Mutating a nanobody against a YcgL domain protein

The target is the YcgL domain-containing protein COC09_02890 from a Gammaproteobacteria bacterium.

Target sequence: MTTQTERTCEIYRCSYKEGMYLYIDKKDKLDDLPDALKKKIGQPELSMTLTITAETKLANANPKAILAALDTQGFYLQMPINPIDYMQEVNEQNYFLGKESG

Starting nanobody, numbered sequentially along the chain: QVQLVETGGGLVQTGGSLRLSCKASGRTDRINAMGWFRQAPGKERDFVAKITWRGGTTTYADSVKGRFTISRDNASNMVYLLMNNLKPEDTAVYYCAAIPRFRPATDDSESYAYWGQGTQVTVSS

Folding the sequences together gives this model.
């Protein structure tokens, strides 16, 4: 067990893509994000502040992965479900039924 | 801007111990991880150890596991490298280095944006 088992995080909704969320430690500032990440997230808007532990229940996100990313890089980027990629995946599954379902 | 200053280098006999210290100053709130690298003459700079600044997770190069210990004191903005059972092949200039926030904490020297001046460690046979 690391010495940091919980983190108070700011969760930002990213304007560039519906369903994209950025998690950063409350002690950090958006202005300090790398330029490449800033381009990817657009103009983020604060959605909520939440204290996350390994047991926190989150929709569409693994709290342990979030805590690990915050420890190793300082942010976690939750990617949206891409409707075009989803439709392509469904079509590929229909084509490849009978080998290995994914 | 982060400044790093190493101390504690010197001459030590094989089997001996030495503790290196690194003082971080300036914008230390912008540090993701601190690490130690070493460079022997004519060789590339090698990863030795790192510690994540807020979580305290440690990583070591295989060549130093069980002999070296990295630690931090956040109150004093210090990172330490305790080196036990030193060998002549540990002879190198040791560098303290830091990874800025929002850059992944890796073992690759290219991830480290801030570097100290280096301190010489010489292990005599």
């Amino acid at each position: 067990m690391t010495t940091q088992t919980e983190r108070t995080c700011e969760i930002y909704r990213c304007s560039y893509k519906e369903g994209m969320y950025l998690y950063i430690d409350k002690k950090d500032k958006l202005d300090d994000l790398p330029d490449a990440l800033k381009k990817k997230i657009g103009q983020p808007e604060l959605s909520m502040t939440l204290t996350i532990t390994a047991e926190t229940k989150l929709a569409n996100a693994n709290p342990k992965a979030i805590l690990a990313a915050l420890d190793t890089q300082g942010f976690y980027l939750q990617m949206p479900i891409n409707p075009i990629d989803y439709m392509q995946e469904v079509n590929e599954q229909n084509y490849f039924l009978g080998k290995e379902s994914g | 801007q982060v400044q790093l200053v190493e101390t504690g280098g010197g001459l030590v006999q094989t089997g001996g111990s030495l503790r290196l210290s690194c003082k971080a100053s300036g914008r230390t709130d912008r540090i993701n991880a601190m690490g130690w690298f070493r460079q022997a003459p004519g060789k590339e700079r090698d990863f030795v150890a790192k510690i994540t600044w807020r979580g305290g997770t440690t990583t070591y190069a295989d060549s130093v596991k069980g002999r070296f210990t990295i630690s931090r004191d956040n109150a004093s903005n210090m990172v330490y490298l305790l080196m036990n059972n030193l060998k002549p092949e540990d002879t190198a200039v040791y560098y303290c280095a830091a990874i800025p926030r929002f850059r992944p904490a890796t073992d690759d020297s290219e991830s480290y944006a801030y570097w100290g001046q280096g301190t010489q460690v010489t292990v005599s046979s």

All structures and effects on binding described here are computed, and none has been measured.

The first round makes the mutation R103->Y in the nanobody's CDR3, where the arginine only grazes target T72 and Q73. The change is predicted to improve binding, and the variant becomes the running best. Y103 rests against target P34, and binder R54 is no longer close to the similarly charged target R7. Aromatic rings pair well with proline, so the gain probably comes from this new nonpolar contact, perhaps helped by reduced repulsion.

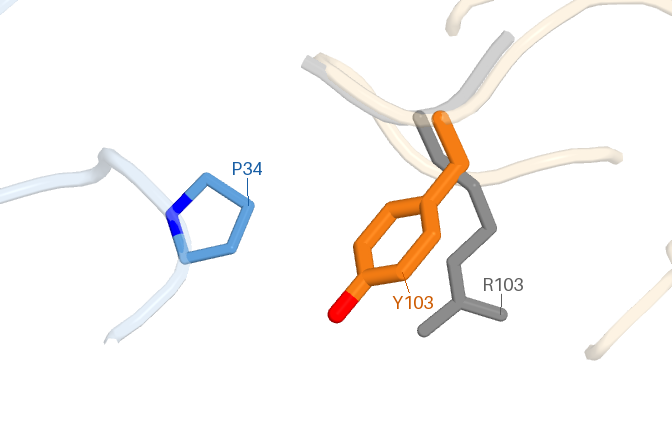
R103->Y beside target P34, with the old side chain in gray, the new one in orange and the target in blue. These views use one predicted model apiece and draw its polar contacts as dashes; only those that persist from model to model count as bonds in the text.

Round 2 combines R30->Q in CDR1 with R101->A in CDR3. R30 lies against target D32 and forms a salt bridge with it, while R101 forms one with target D28. The result is a much poorer predicted binder than the running best, and both mutations are dropped. The variant cannot be placed reliably on the target. Removing positive charge opposite this acidic stretch is a plausible cause, but the cost cannot be divided between the two changes.

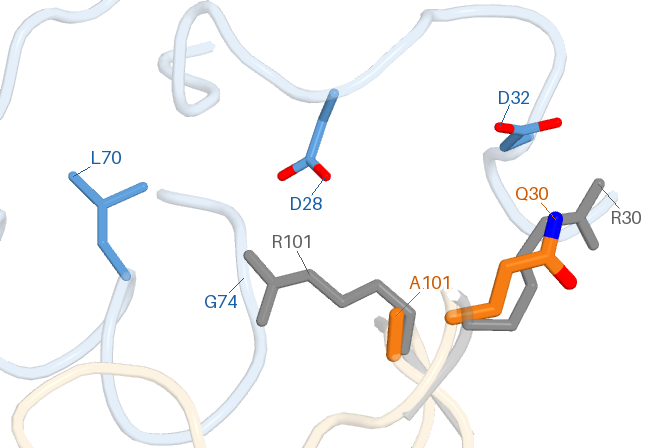
R30->Q and R101->A laid onto the earlier pose, with target D28, D32, L70 and G74.

In round 3, T52->S and T57->L alter CDR2. Both threonines hydrogen bond to target D71, and T52 also presses against it. Together the mutations are predicted to impair binding severely, so the threonines stay. No dependable bound structure emerges. Leucine has no hydroxyl to offer the aspartate, and serine lacks threonine's methyl group, so either could be responsible.

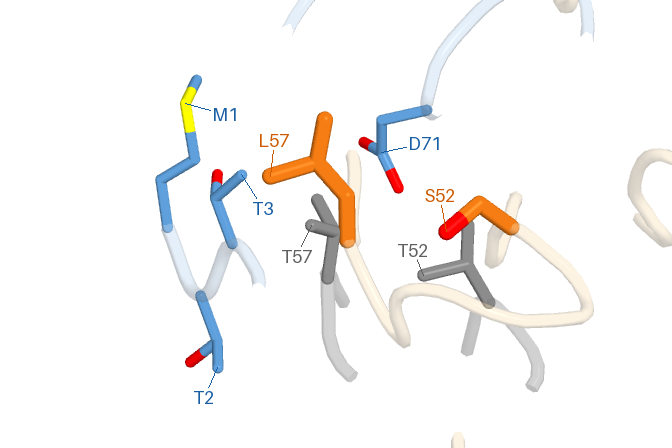
T52->S and T57->L, with target M1, T2, T3 and D71.

Round 4 pairs N32->R in CDR1 with G55->Y in CDR2. Binder N32 hydrogen bonds to the backbone of target T72 and touches target Q73, and the backbone of G55 hydrogen bonds to target D71. This variant is a far poorer predicted binder and is discarded. Its position on the target is uncertain. A long arginine may be unable to reproduce the asparagine's short-range hydrogen bond, or the tyrosine may fit badly, and the pair does not distinguish these possibilities.

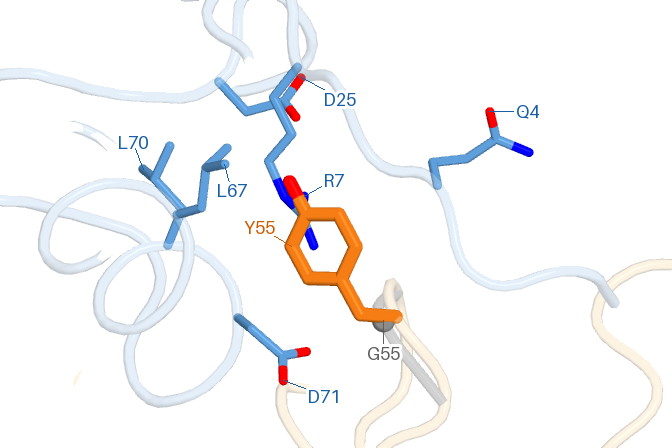
G55->Y laid onto the earlier pose, with target R7, D25, L67, L70 and D71.

Round 5 tests F102->V in CDR3. The phenylalanine nestles among target D28, D32, L33, P34, G74 and F75, and its backbone hydrogen bonds to that of target Q73. Valine is predicted to impair binding greatly, and the running best is unchanged. The modelled complex has no well-defined arrangement. Valine is hydrophobic but short, and it probably leaves much of the space occupied by the ring empty.

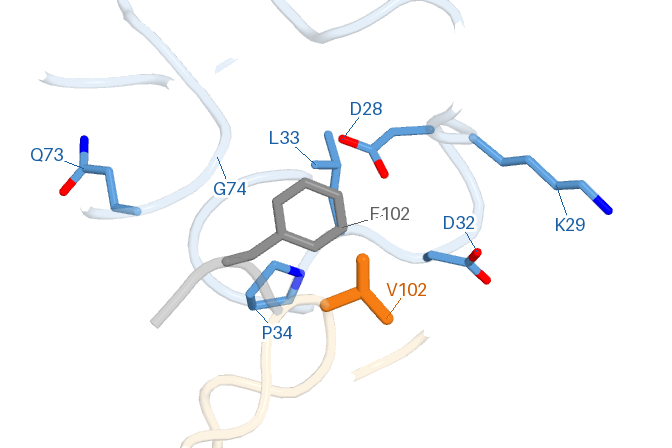
F102->V laid onto the earlier pose, with target D28, D32, L33, P34, Q73 and G74.

In round 6, F102->L puts a larger aliphatic side chain into the same pocket around target L33, P34 and G74. The variant is a poorer predicted binder, though the loss is smaller than with valine, and F102 stays. The binding geometry is again unresolved. Leucine may recover part of the buried surface without matching the broad, flat shape of the ring.

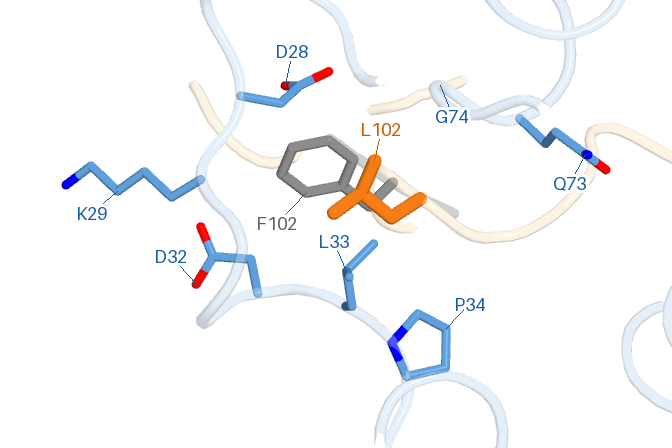
F102->L, with target D28, D32, L33, P34, Q73 and G74.

Round 7 introduces T52->I at a threonine that both touches and hydrogen bonds to target D71. The mutation is predicted to impair binding and is not kept. The variant has no trustworthy placement on the target. Isoleucine preserves threonine's branched shape but replaces the hydroxyl with hydrocarbon, which presumably deprives the carboxylate of a partner.

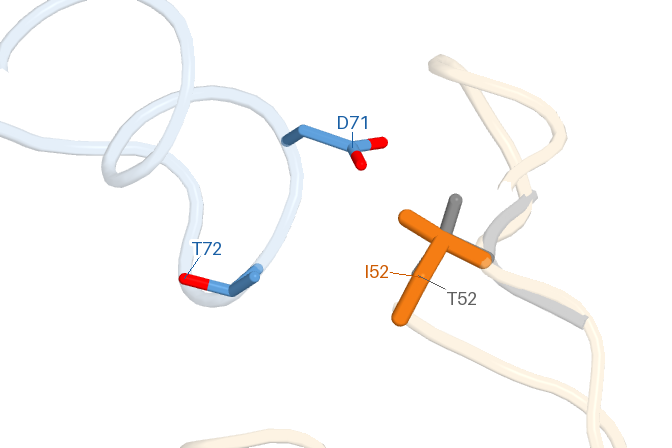
T52->I laid onto the earlier pose, with target D71 and T72.

Round 8 makes A105->G in CDR3, where the alanine shares a backbone-to-backbone hydrogen bond with target T72. A poorer predicted binder results, and A105 is retained. G105 makes only marginal contact with target T72, and the hydrogen bond is gone. Glycine has the same backbone bonding groups, so the likely explanation is that its flexibility lets the loop drift. A side chain can thus matter even when the contact is made by the main chain.

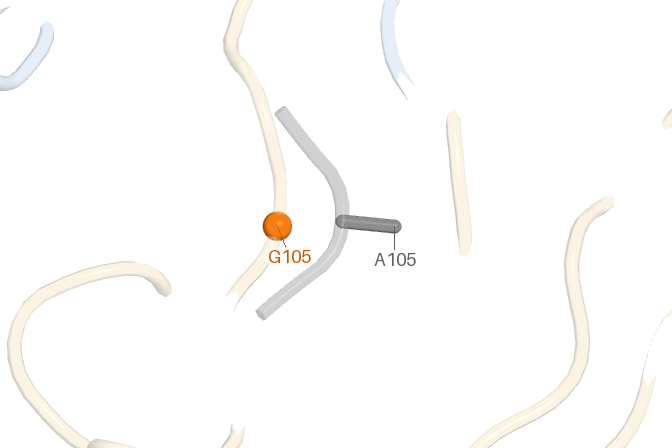
A105->G with the old binder laid onto the new pose, where no target residue is near enough to be drawn.

In round 9, R54->G removes a CDR2 side chain that forms salt bridges with target D25 and D28. This is predicted to impair binding substantially, and the running best keeps its arginine. The prediction does not settle on a bound position. Glycine offers neither the charge nor the reach to engage these aspartates, and it may also loosen the loop.

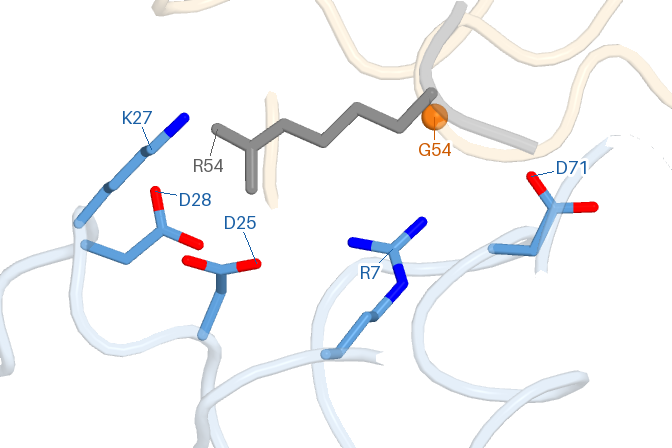
R54->G, with target R7, D25, K27, D28 and D71.

Round 10 combines R30->Q with Y103->E. R30 has its salt bridge to target D32, and Y103 leans on target P34. The double mutant is a poorer predicted binder and is set aside. Q30 finds no lasting partner on the target, while E103 only brushes target T72 and Q73. Both lost contacts could contribute, as could the shift toward negative charge opposite an acidic surface.

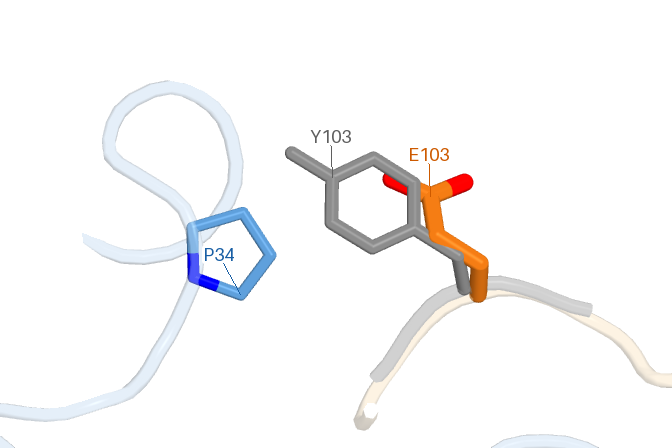
Y103->E, with target P34.

Round 11 tries R54->Q, exchanging the arginine that bridges target D25 and D28 for a neutral polar residue. The mutation is predicted to impair binding, less severely than glycine did, and is rejected. Q54 lies against target R7 and hydrogen bonds to it. That contact may offer partial compensation, but both substitutions suggest that a positive charge facing the aspartates is worth more.

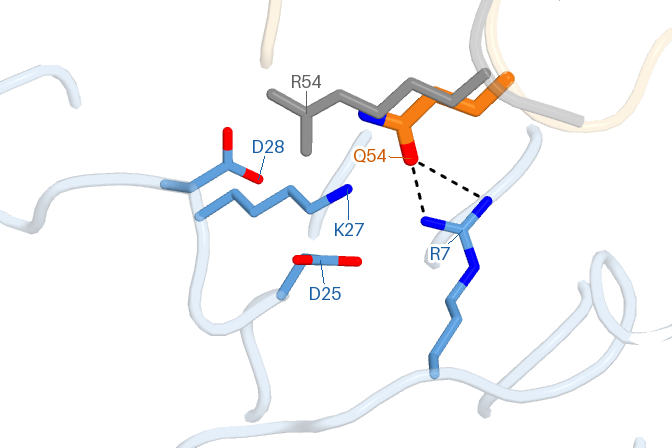
R54->Q, with target R7, D25, K27 and D28.

Round 12 makes F102->N, replacing the ring that sits against target L33, P34, G74 and F75 with a small amide. The variant is a much poorer predicted binder, so it goes no further. Where it would sit on the target is unclear. Asparagine probably underfills the site, as valine may, and burying its polar group would carry an additional cost.

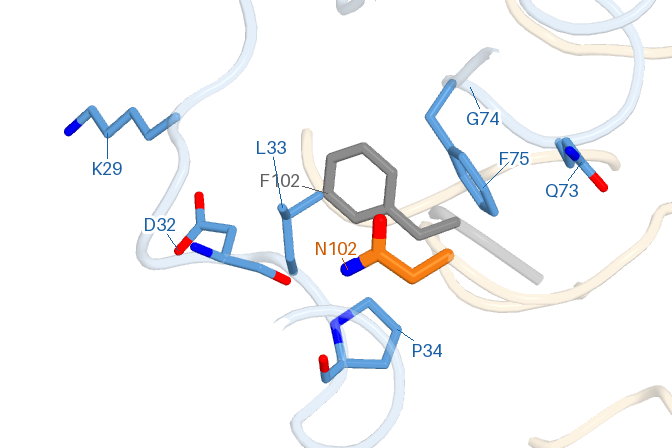
F102->N laid onto the earlier pose, with target D32, L33, P34, Q73, G74 and F75.

In round 13, T52->S is made alone, at the threonine that hydrogen bonds to and rests on target D71. It is predicted to impair binding sharply, and T52 remains. No reliable complex is obtained. This mutation is therefore enough to produce a large loss like that of round 3, which leaves the effect of T57->L unknown. Since serine keeps the hydroxyl and isoleucine keeps the branching, the position seems to need both, perhaps because the methyl group holds the hydroxyl in place.

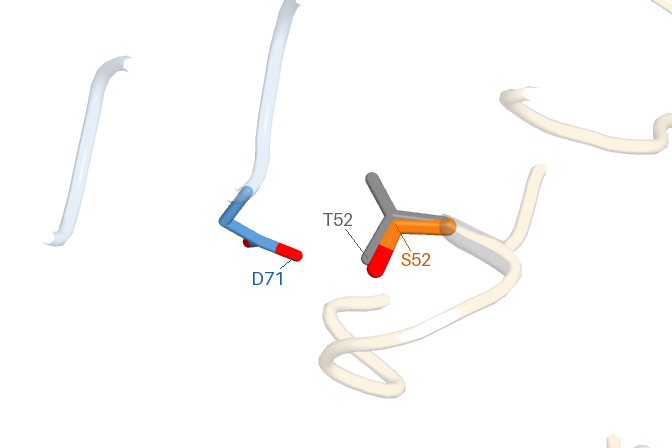
T52->S laid onto the earlier pose, with target D71.

Round 14 tests G55->F, at the CDR2 glycine whose backbone hydrogen bonds to target D71. The variant is a better predicted binder and takes over as the running best, now carrying F55 and Y103. The backbone hydrogen bond is no longer seen, but the ring lies against target R7, L67, L70 and D71. Covering the leucines and the arginine side chain probably outweighs that loss. There is evidently room for a ring here, so the result of round 4 may reflect N32->R or tyrosine's hydroxyl rather than bulk at position 55.

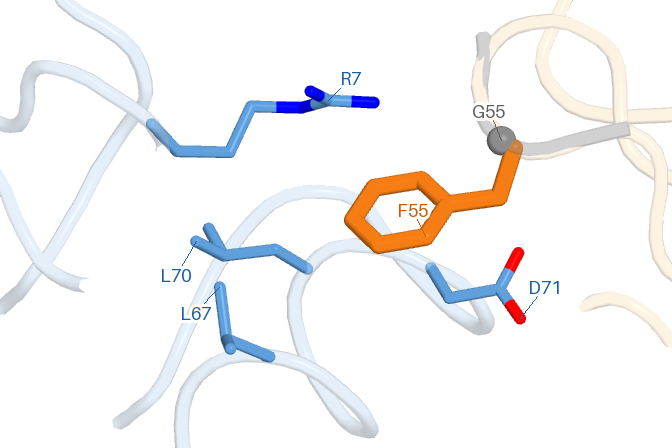
G55->F, with target R7, L67, L70 and D71.

Round 15 makes F102->Y, adding a hydroxyl to the ring enclosed by target D28, D32, L33, P34, G74 and F75. Small as it is, the change is predicted to impair binding heavily, and it is not carried forward. The variant's docking is too uncertain to interpret. The pocket may lack either space or a partner for the hydroxyl. With valine, leucine and asparagine also disfavored, the site appears closely matched to phenylalanine.

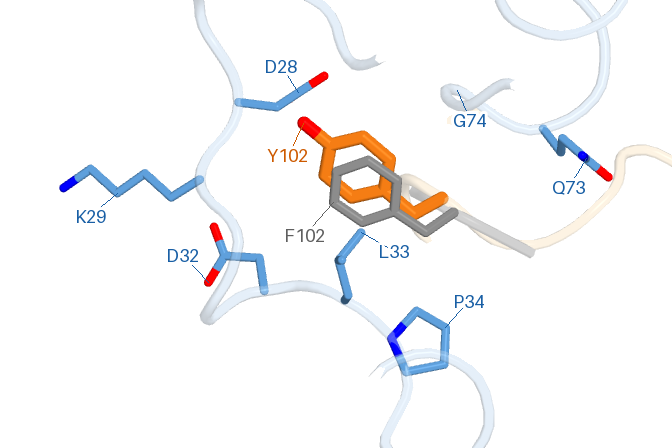
F102->Y laid onto the earlier pose, with target D28, D32, L33, P34, Q73 and G74.

In round 16, P104->F replaces a CDR3 proline that has only slight contact with target T72 and Q73. This gives a far poorer predicted binder, and the proline is kept. The model cannot position the variant with confidence, and the faint original contacts do not explain so large a loss. Proline may hold the loop in the shape needed by its neighbors F102 and A105, or the new ring may crowd the target.

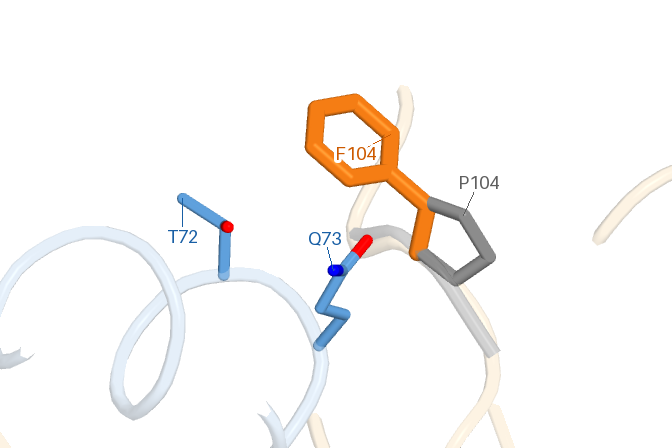
P104->F laid onto the earlier pose, with target T72 and Q73.

Round 17 brings together R30->L in CDR1 and S111->T in CDR3. R30 touches target D32 and forms a salt bridge with it, whereas S111 makes no persistent contact with the target. The pair is predicted to improve binding, and both mutations join the running best. L30 still lies against target D32, and binder R27 now supplies the salt bridge, although binder D29 also comes near that like-charged residue. T111 stays clear of the target. A rearranged CDR1, with leucine providing contact and R27 providing charge, could explain the gain, but neither mutation is tested alone.

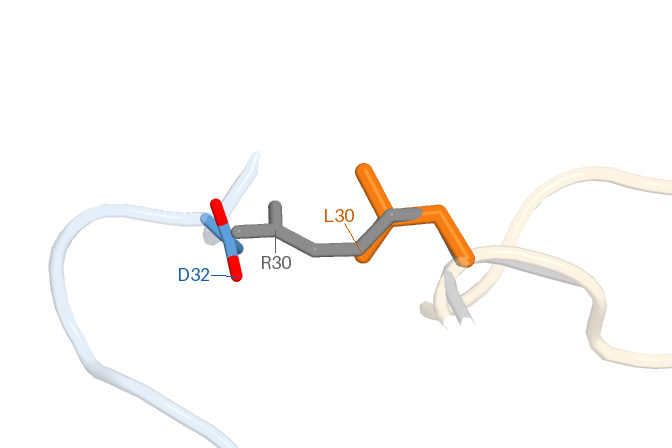
R30->L with the old binder laid onto the new pose, beside target D32.

Round 18 makes L30->K, at the leucine resting against target D32. The variant is a much poorer predicted binder, and leucine is retained. K30 does form a salt bridge with target D32, but binder R27 loses its own, and binder D29 is no longer near that aspartate. Lysine may displace R27 and undo the loop arrangement that leucine allows. A new salt bridge need not be a net gain when it replaces an existing one.

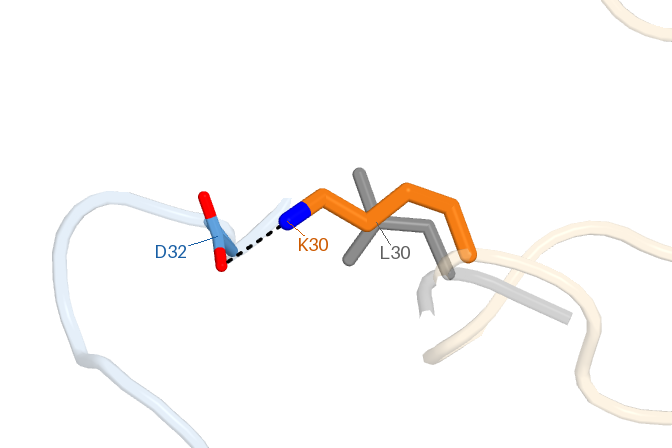
L30->K, with target D32.

The best design overall is that of round 17, which carries R30->L, G55->F, R103->Y and S111->T. It is a far better predicted binder than the starting nanobody, and its modelled interface is of moderate confidence.

Final sequence: QVQLVETGGGLVQTGGSLRLSCKASGRTDLINAMGWFRQAPGKERDFVAKITWRFGTTTYADSVKGRFTISRDNASNMVYLLMNNLKPEDTAVYYCAAIPRFYPATDDSETYAYWGQGTQVTVSS

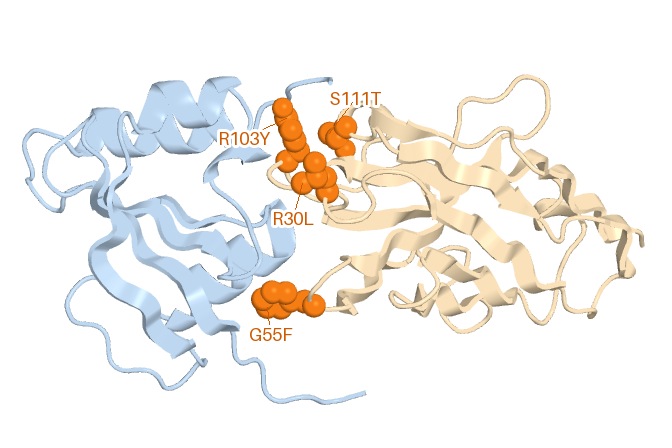
The whole final complex, with the target in pale blue, the nanobody in pale orange and the side chains that differ from the start as orange spheres.

Against this target, the predictions favor nonpolar side chains of the right shape, supported by well-placed charges and hydrogen bonds. Binder position 102 needs phenylalanine to fill the pocket around target L33, P34, G74 and F75. Phenylalanine at binder position 55 covers target R7, L67 and L70, and tyrosine at 103 covers target P34. Binder T52 supplies a hydroxyl on a branched side chain for target D71, and arginine at binder position 54 pairs with target D25 and D28. Binder P104 and A105 appear to maintain the CDR3 backbone that meets target T72 and Q73.

The evidence is less direct elsewhere. Binder N32, T57 and R101 contact target T72, D71 and D28, respectively, and are reasonable to keep, though each was changed only alongside another residue. At target D32, the favored arrangement has leucine at binder position 30, with the charge coming from binder R27. The predictions argue against smaller or more polar replacements for binder F102, serine or isoleucine at 52, loss of the charge at 54, phenylalanine at 104, glycine at 105 and lysine at 30.